How does a binder grip a surface where a few greasy side chains sit among acids and polar amides? Burying the nonpolar groups is favorable, but stripping water from their charged neighbors is costly unless those find new partners. That was the problem for a 113-residue nanobody directed at an FeS cluster biogenesis domain-containing protein from Candidatus Methanoliparum. All structures and binding effects here came from computation, not measurement.

The target: MGLITDRAAKELRSILEDESKKGRKLMVRIFLNGVNEYGPCFSLKLEDNLSDKDIKIIEKGIPLIFENSLKLEIGNLQIDYIDDQCCSGFTIKDVGINGGCGLNCSGCNR

The starting nanobody: QVQLVESGGGLVQPGRSLRLSCAASGYTIEDAYLAWYRQAPGKQRELVASIYVPDYTYYADSVKGRFTISRDNGKNTVYLQMNSLKPEDTAVYYCNVGRYRYWGQGTQVTVSS

A model of the two together, with the target as the first chain:
Amino acid sequence: MGLITDRAAKELRSILEDESKKGRKLMVRIFLNGVNEYGPCFSLKLEDNLSDKDIKIIEKGIPLIFENSLKLEIGNLQIDYIDDQCCSGFTIKDVGINGGCGLNCSGCNR
Amino acid sequence: QVQLVESGGGLVQPGRSLRLSCAASGYTIEDAYLAWYRQAPGKQRELVASIYVPDYTYYADSVKGRFTISRDNGKNTVYLQMNSLKPEDTAVYYCNVGRYRYWGQGTQVTVSS
């Protein structure tokens, strides 16, 4: 089970390429948006800055960044993209060792 | 191997305070999701409080304002300060580290006159 699905990578690649045409070399940040009754809530955003506390990885050609302090829990996540008739967007779910029986705190991108 | 040792439970009168401790070994808690759960007789285990980096916290409505979760990274220990205890707080309290990964054996808290 990978951190990012092929579908999510495709959609992120399209977004990043559009930003590159505008002269912006962006990366996808996974960040903690809080905690709730279901556990940590992670979200995505685009940005161009790294700090000394960040880890950068390349997954399926997508530059992903996150604070080093989040690495243990980010290893339990999967970023996907859902596109159905009523809604579309990125999702982040906790797939854990037991295949996602845990709490979900999905973030919409952009 | 990871071990979680809970302490600080006991029998107390309503309105009193207790401080639960969970000392971890074999696992560094600094960057871990940390939580306290409780289970009363005949009820499902419920989340009481959690803390994650840097200091995002969550509290169940039934304990908000009375309980405080905290950690001491130097002692590799997570705490639950329980103030203004009520009979409905009676339960076995469990320390949880790393979401689904590690659980303590539990410590009994009994609040009764």
């Amino acid at each position: 089970m990978g951190l990012i699905t092929d579908r999510a990578a495709k959609e992120l690649r399209s977004i990043l390429e559009d930003e590159s045409k505008k002269g912006r070399k962006l990366m996808v940040r996974i960040f903690l948006n809080g905690v709730n009754e279901y556990g940590p809530c992670f979200s995505l955003k685009l940005e161009d800055n790294l700090s000394d506390k960040d880890i950068k990885i390349i997954e399926k050609g997508i530059p992903l960044i996150f604070e080093n302090s989040l690495k243990l829990e980010i290893g339990n996540l999967q970023i996907d993209y859902i596109d159905d008739q009523c809604c579309s967007g990125f999702t982040i779910k906790d797939v854990g060792i037991n295949g996602g029986c845990g709490l979900n705190c999905s973030g919409c991108n952009r | 191997q990871v071990q979680l040792v809970e302490s600080g439970g006991g029998l107390v009168q309503p309105g009193r305070s207790l401080r639960l401790s969970c000392a971890a070994s074999g696992y560094t808690i600094e960057d871990a999701y940390l939580a306290w759960y409780r289970q009363a007789p005949g009820k499902q285990r419920e989340l009481v409080a959690s803390i994650y980096v840097p200091d995002y916290t969550y509290y169940a409505d039934s304990v908000k304002g009375r309980f405080t979760i905290s950690r001491d990274n130097g002692k590799n220990t997570v705490y639950l300060q329980m103030n203004s205890l009520k009979p409905e707080d009676t339960a076995v309290y469990y320390c949880n580290v790393g979401r689904y990964r590690y659980w303590g054996q539990g410590t009994q808290v009994t609040v009764s006159s």

A script chose the replacements, making each mutant from the parent, the best design up to that point. Replaced residues always belong to the nanobody, which is numbered sequentially rather than by an antibody scheme.

The first mutant changed Tyr52 to Lys and Val53 to Thr in CDR2, the second of the three binding loops. Tyr52 lay against the target's Leu32, Val35, Pro40, Leu70 and Glu73, while Val53 grazed Leu32, Ser69 and Leu70. Predicted binding dropped sharply. No reliable pose emerged, plausibly because a charged, flexible lysine was a poor substitute for a ring on that largely nonpolar patch.

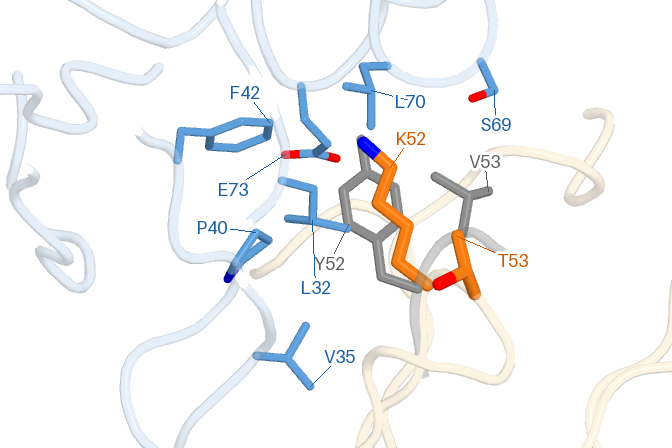
Tyr52 to Lys and Val53 to Thr overlaid on the parent's pose, with old side chains gray, new ones orange and target residues, including Leu32, Pro40 and Leu70, blue. The close-ups each come from a single predicted structure, whose polar contacts are dashed; the description keeps to bonds found in a majority of the models.

In CDR3, Tyr100 to Thr was paired with Arg101 to His. The tyrosine had no stable partner, and the arginine only brushed target Leu72 and Asn76. All told, the mutant was predicted to bind about as well as the parent, which was kept. Thr100 met target Ile97 and His101 held nothing steadily, while nanobody Tyr56 and Arg99 lost their packing against target Asn33 and Glu73, respectively. Gains and losses may have canceled.

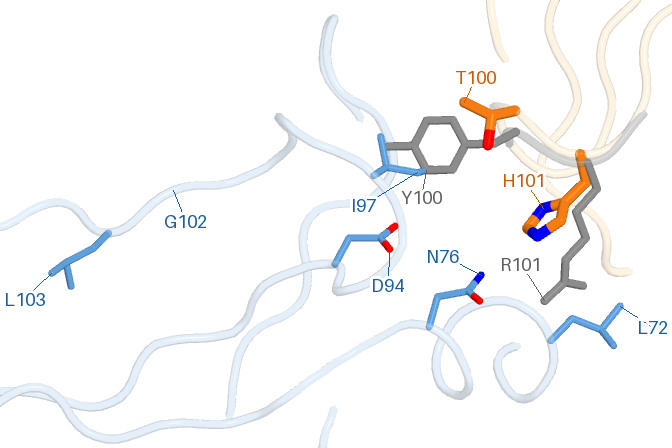
Tyr100 to Thr and Arg101 to His near target Leu72, Asn76 and Ile97.

Next came Tyr33 to Leu, Ser50 to Ala and Tyr52 to Glu. Tyr33, in CDR1, rested on the target's Gly39 and Pro40, Ser50 skimmed Val35, and Tyr52 covered the nonpolar patch. The combination greatly weakened the modelled interaction, leaving its geometry uncertain. An acid among hydrophobic groups, close to target Glu73, was a likely liability.

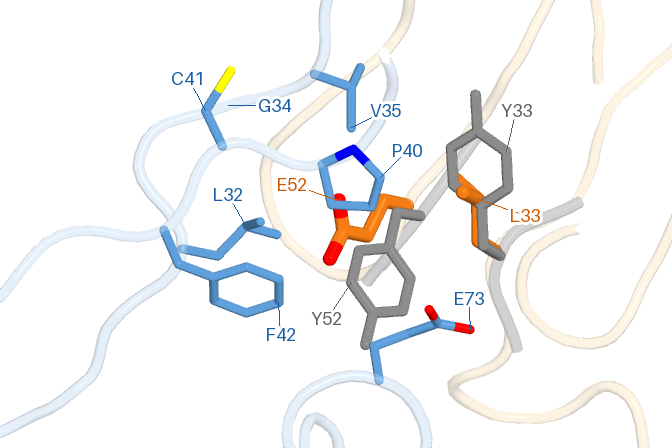
Tyr52 to Glu and Tyr33 to Leu on the parent's pose, with target Val35, Pro40 and Glu73.

Asp31 to Asn and Tyr56 to Met altered a CDR1 contact with target Ser69 and a CDR2 ring lying along the target strand from Leu32 to Val35. Binding fell, according to the model. Without a trustworthy pose, the effect of losing the charge could not be separated from that of losing the ring.

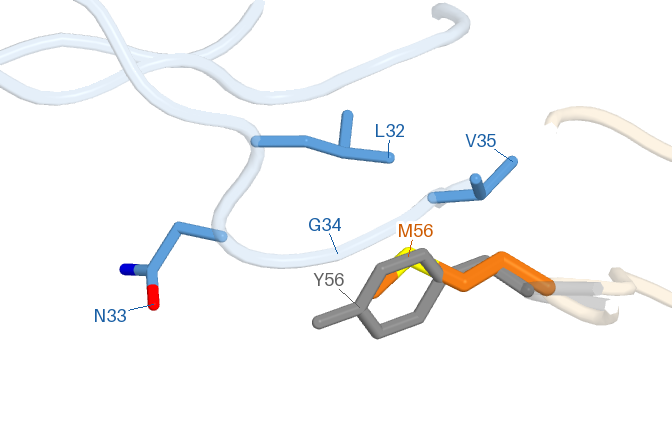
Tyr56 to Met beside target Leu32, Asn33, Gly34 and Val35.

Gly98 to His and Arg101 to Leu involved two light CDR3 contacts, the glycine's with target Glu73 and the arginine's with Leu72 and Asn76. Overall, this mutant was expected to bind more weakly, and it could not be placed with confidence. Glycine may have given the loop room or flexibility that histidine could not.

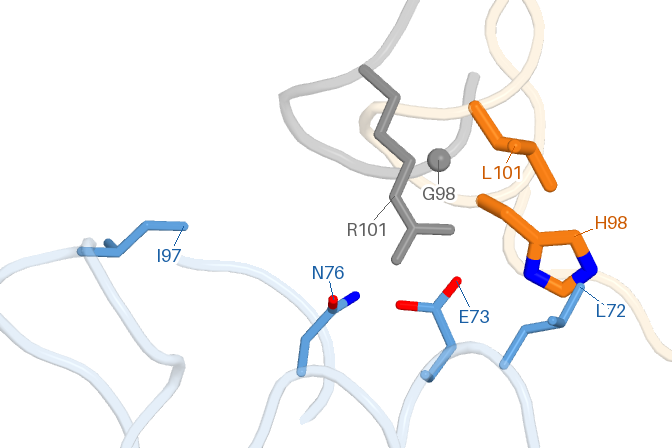
Gly98 to His and Arg101 to Leu near target Leu72, Glu73 and Asn76.

Another mutant changed Gly98 to Val, again beside target Glu73, and the unengaged Tyr100 to Pro. The thing to know about this pair is that it severely weakened the predicted interaction. No dependable complex appeared. Both replacements restrict the backbone, so they may have distorted the loop around nanobody Arg99.

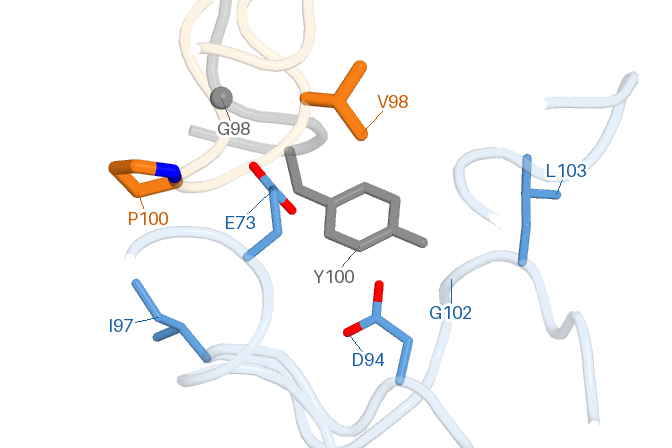
Tyr100 to Pro and Gly98 to Val on the parent's pose, near target Glu73, Asp94 and Ile97.

Arg99 to Tyr arrived with Ser50 to Phe and Tyr100 to Asn. Of the three, only Arg99 had been closely engaged, touching target Pro40 and forming salt bridges with Glu73 and Asp94. Computed binding fell steeply, with no clear pose. Tyrosine cannot balance two acids, though the added bulk at position 50 could also have hurt.

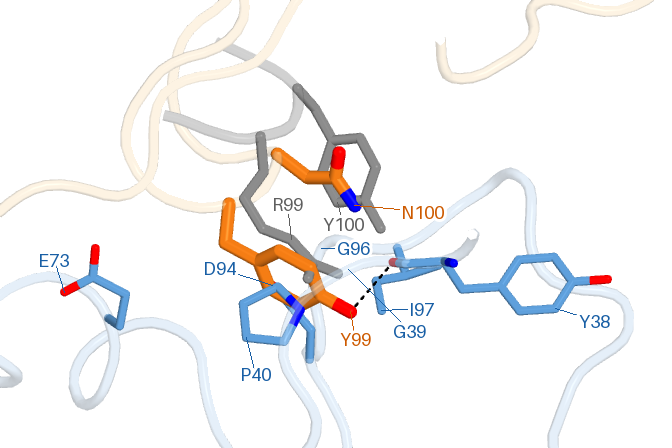
Arg99 to Tyr and Tyr100 to Asn with target Pro40, Glu73 and Asp94.

Tyr56 to Leu and Tyr58 to Lys exchanged two CDR2 rings that together covered the target from Leu32 to Glu37. In sum, the mutant was predicted to bind far more weakly. Its placement was unresolved, but giving up both flat surfaces along that stretch may have cost too much packing.

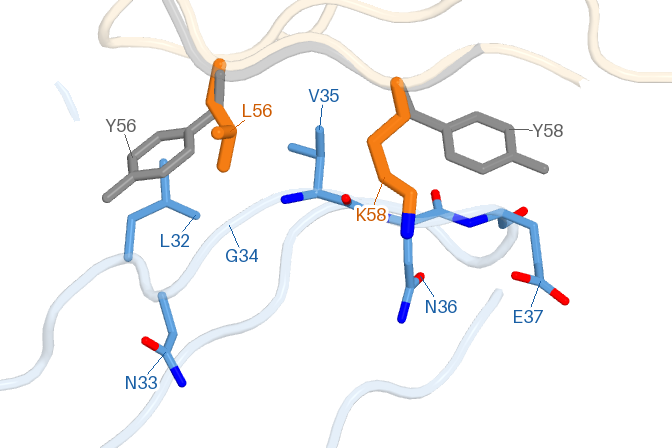
Tyr58 to Lys and Tyr56 to Leu on the parent's pose, along target Leu32 through Glu37.

Three tyrosines that shared target Val35 then changed together: Tyr52 to Asn, Tyr56 to Arg and Tyr58 to Phe. This weakened the computed interaction greatly and left no convincing pose. A small polar residue at 52 probably covered the nonpolar patch poorly, although its effect was not isolated.

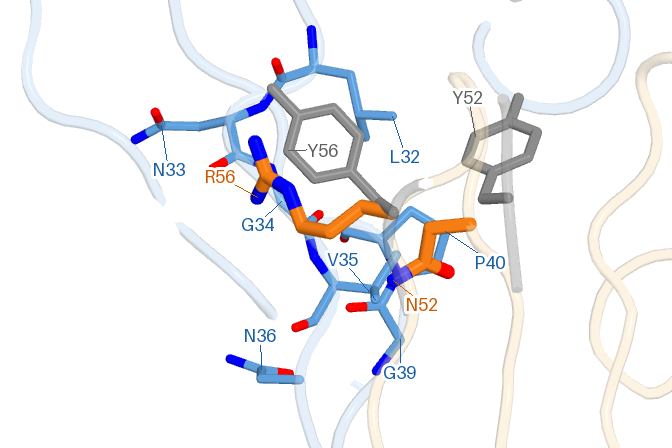
Tyr52 to Asn and Tyr56 to Arg on the parent's pose, with target Leu32, Val35 and Pro40.

Asp31 to Leu and Tyr33 to Lys altered the CDR1 contacts with target Ser69, Gly39 and Pro40, alongside Tyr100 to Ser in CDR3. Modelled binding plunged. No reliable contacts were available to explain it, though lysine would seem an awkward partner for the target's proline.

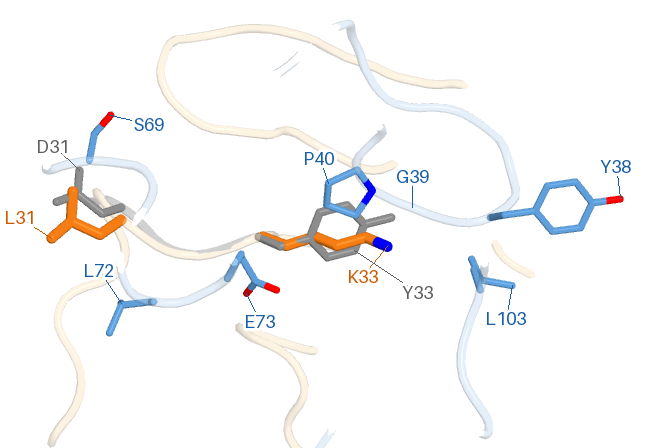
Asp31 to Leu and Tyr33 to Lys on the parent's pose, near target Gly39, Pro40 and Ser69.

The next mutant combined Tyr52 to Phe on the nonpolar patch, Tyr56 to Glu on the strand and Tyr100 to Glu, where there had been no steady contact. All told, it was predicted to bind more strongly, and it became the parent. Phe52 kept the target's Leu32, Pro40, Leu70 and Glu73 but lost Val35, suggesting that a ring could serve without the hydroxyl. Glu56 touched only target Leu32 and Val35, and Glu100 found no lasting partner. These contacts did not explain the gain.

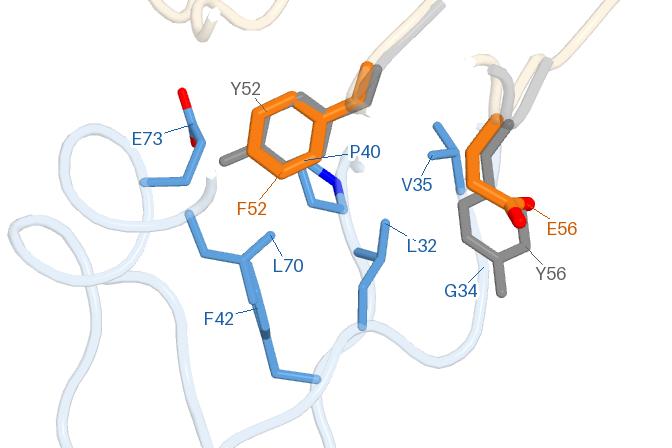
Tyr52 to Phe and Tyr56 to Glu with target Leu32, Val35, Pro40 and Leu70.

Val53 to His and Arg99 to Asn followed. In this parent, Val53 leaned on target Ser69, and Arg99 supplemented its salt bridges with a hydrogen bond to the backbone of target Tyr38. The pair weakened the predicted interaction. The nanobody adopted a different pose, with His53 against target Lys25 and Asn99 hydrogen-bonded to Arg13, Ser14 and the backbone of Lys10. Losing the arginine may have released it from the original site.

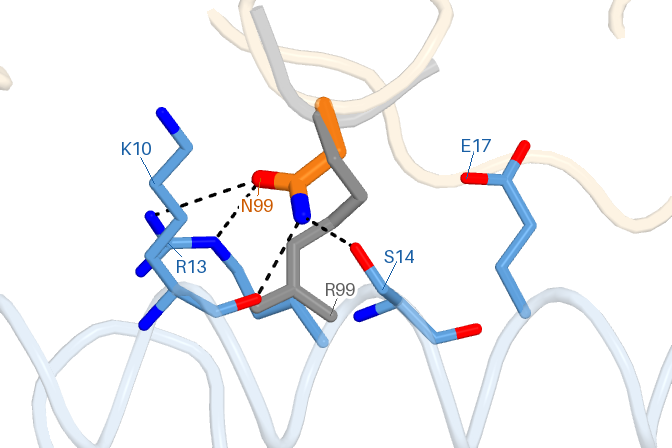
Arg99 to Asn, with the parent overlaid on the new pose, near target Lys10, Arg13 and Ser14.

Asp31 to Tyr, at the contact with target Ser69, came with two reversions: Glu56 to Tyr on the strand and the unpartnered Glu100 to Tyr. Binding dropped heavily in the model, and no pose was credible. Both restored tyrosines had been present at the start, so suspicion fell on position 31, though losing Glu100 could also have mattered.

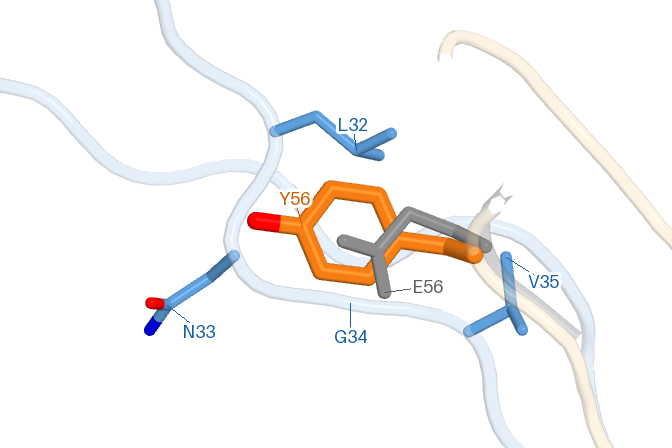
Glu56 to Tyr beside target Leu32 through Val35.

Asp31 to Thr, Tyr33 to His and Arg99 to Tyr changed residues that between them touched target Ser69, the Tyr38 to Pro40 stretch, Glu73 and Asp94. Taken together, they gave a mutant expected to bind much more weakly. Its pose was uncertain, but removing the arginine's charge was again a plausible cause.

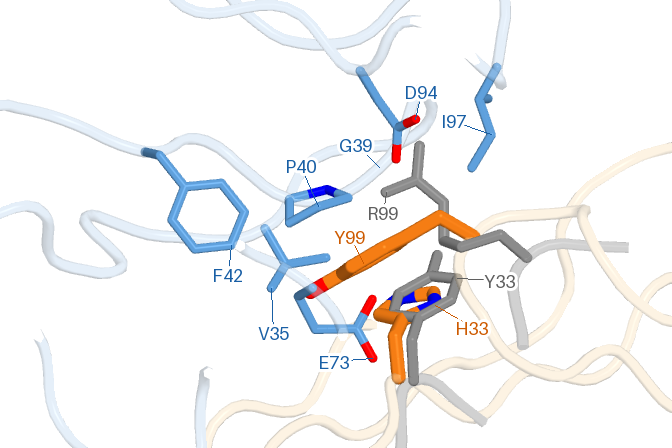
Arg99 to Tyr and Tyr33 to His near target Pro40, Glu73 and Asp94.

In CDR2, Pro54 to His accompanied Glu56 to Tyr. The proline had no consistent contact, while the glutamate touched target Leu32 and Val35. These replacements strengthened the modelled interaction, and both were carried forward. His54 made a hydrogen bond to target Glu67, and Tyr56 again spanned Leu32 through Val35. The new polar link, the broader packing or both could have been responsible.

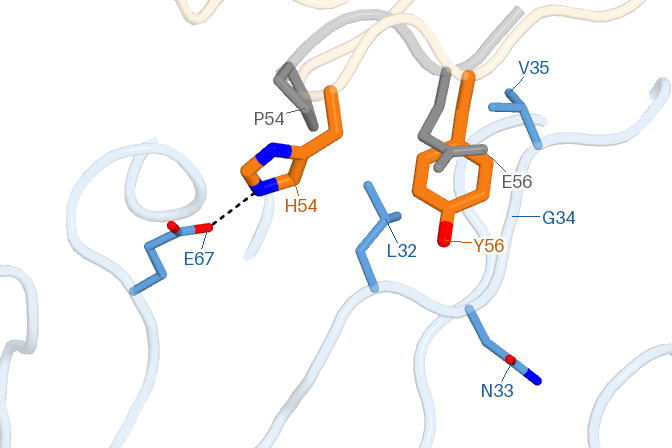
Glu56 to Tyr and Pro54 to His with target Leu32 through Val35 and Glu67.

Tyr33 to Leu, over target Gly39 and Pro40, was then combined with Phe52 to Tyr on the nonpolar patch. Predicted binding rose, making this the parent. Leu33 kept only target Pro40, Tyr52 regained target Val35, and nanobody Val53 reached target Leu70. Nanobody Arg99 stopped packing against Pro40 and Glu73 but retained its salt bridges. A closer CDR2 fit may have helped. The result also suggested that Leu33 had not been the main problem in its earlier appearance with Ala50 and Glu52.

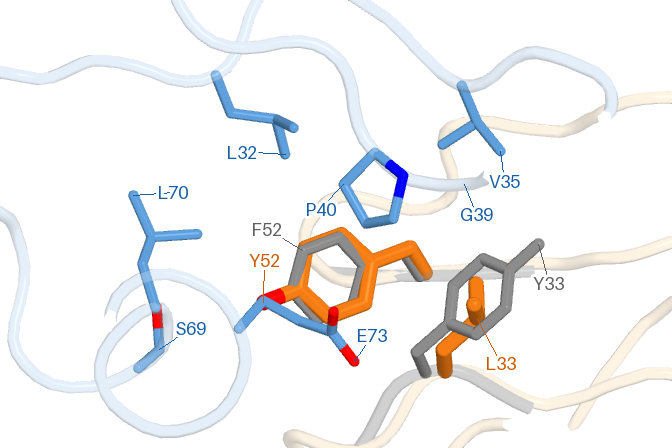
Phe52 to Tyr and Tyr33 to Leu with target Val35, Pro40 and Leu70.

Tyr27 to Ile and Arg99 to Ala changed a CDR1 residue that grazed target Leu72 and the arginine that now held Tyr38, Glu73, Asp94 and Ile97. On balance, the mutant was computed to bind more weakly. Ile27 had no stable contact, and Ala99 merely brushed target Glu73 and Asn98. The missing salt bridges and hydrogen bond were the likeliest explanation.

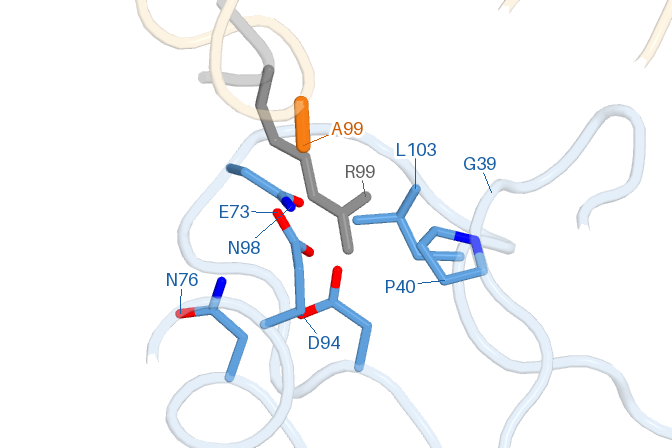
Arg99 to Ala near target Glu73, Asp94 and Asn98.

The best design was therefore the parent produced by Tyr33 to Leu and Phe52 to Tyr. Because positions 52 and 56 had returned to tyrosine, its net replacements were Tyr33 to Leu, Pro54 to His and Tyr100 to Glu. It was predicted to bind far better than the starting nanobody, with moderate confidence in the modelled interface.

Its sequence: QVQLVESGGGLVQPGRSLRLSCAASGYTIEDALLAWYRQAPGKQRELVASIYVHDYTYYADSVKGRFTISRDNGKNTVYLQMNSLKPEDTAVYYCNVGRERYWGQGTQVTVSS

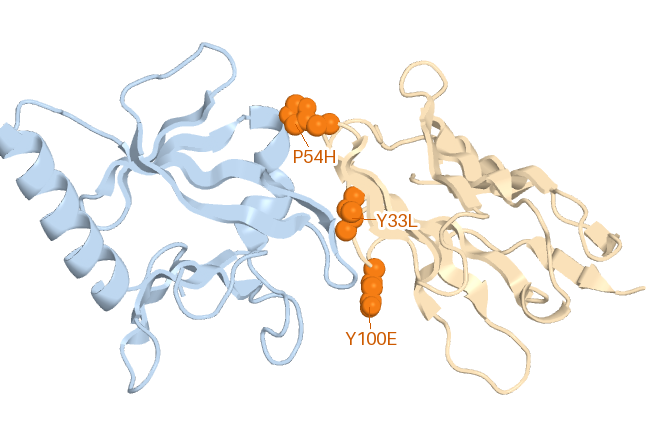
The final complex, with the target pale blue, the nanobody pale orange and side chains that differ from the start as orange spheres.

For this target, the predictions favored an interface carried by CDR2 and one CDR3 arginine. That meant an aromatic ring at nanobody position 52 over target Leu32, Pro40 and Leu70, and Arg99 bridging target Glu73 and Asp94. Tyrosines at 56 and 58 covered the target from Leu32 to Glu37, although 56 also accommodated glutamate. The favored combination added leucine at 33 against target Pro40, histidine at 54 bonding to target Glu67, and a glutamate at 100 with no evident contact, none of them tested alone.

The predictions disfavored mutants that put a charged or small polar residue at 52, removed Arg99, gave Gly98 a side chain or replaced Asp31. Those replacements always came with others, so each warning is an inference from a repeated pattern.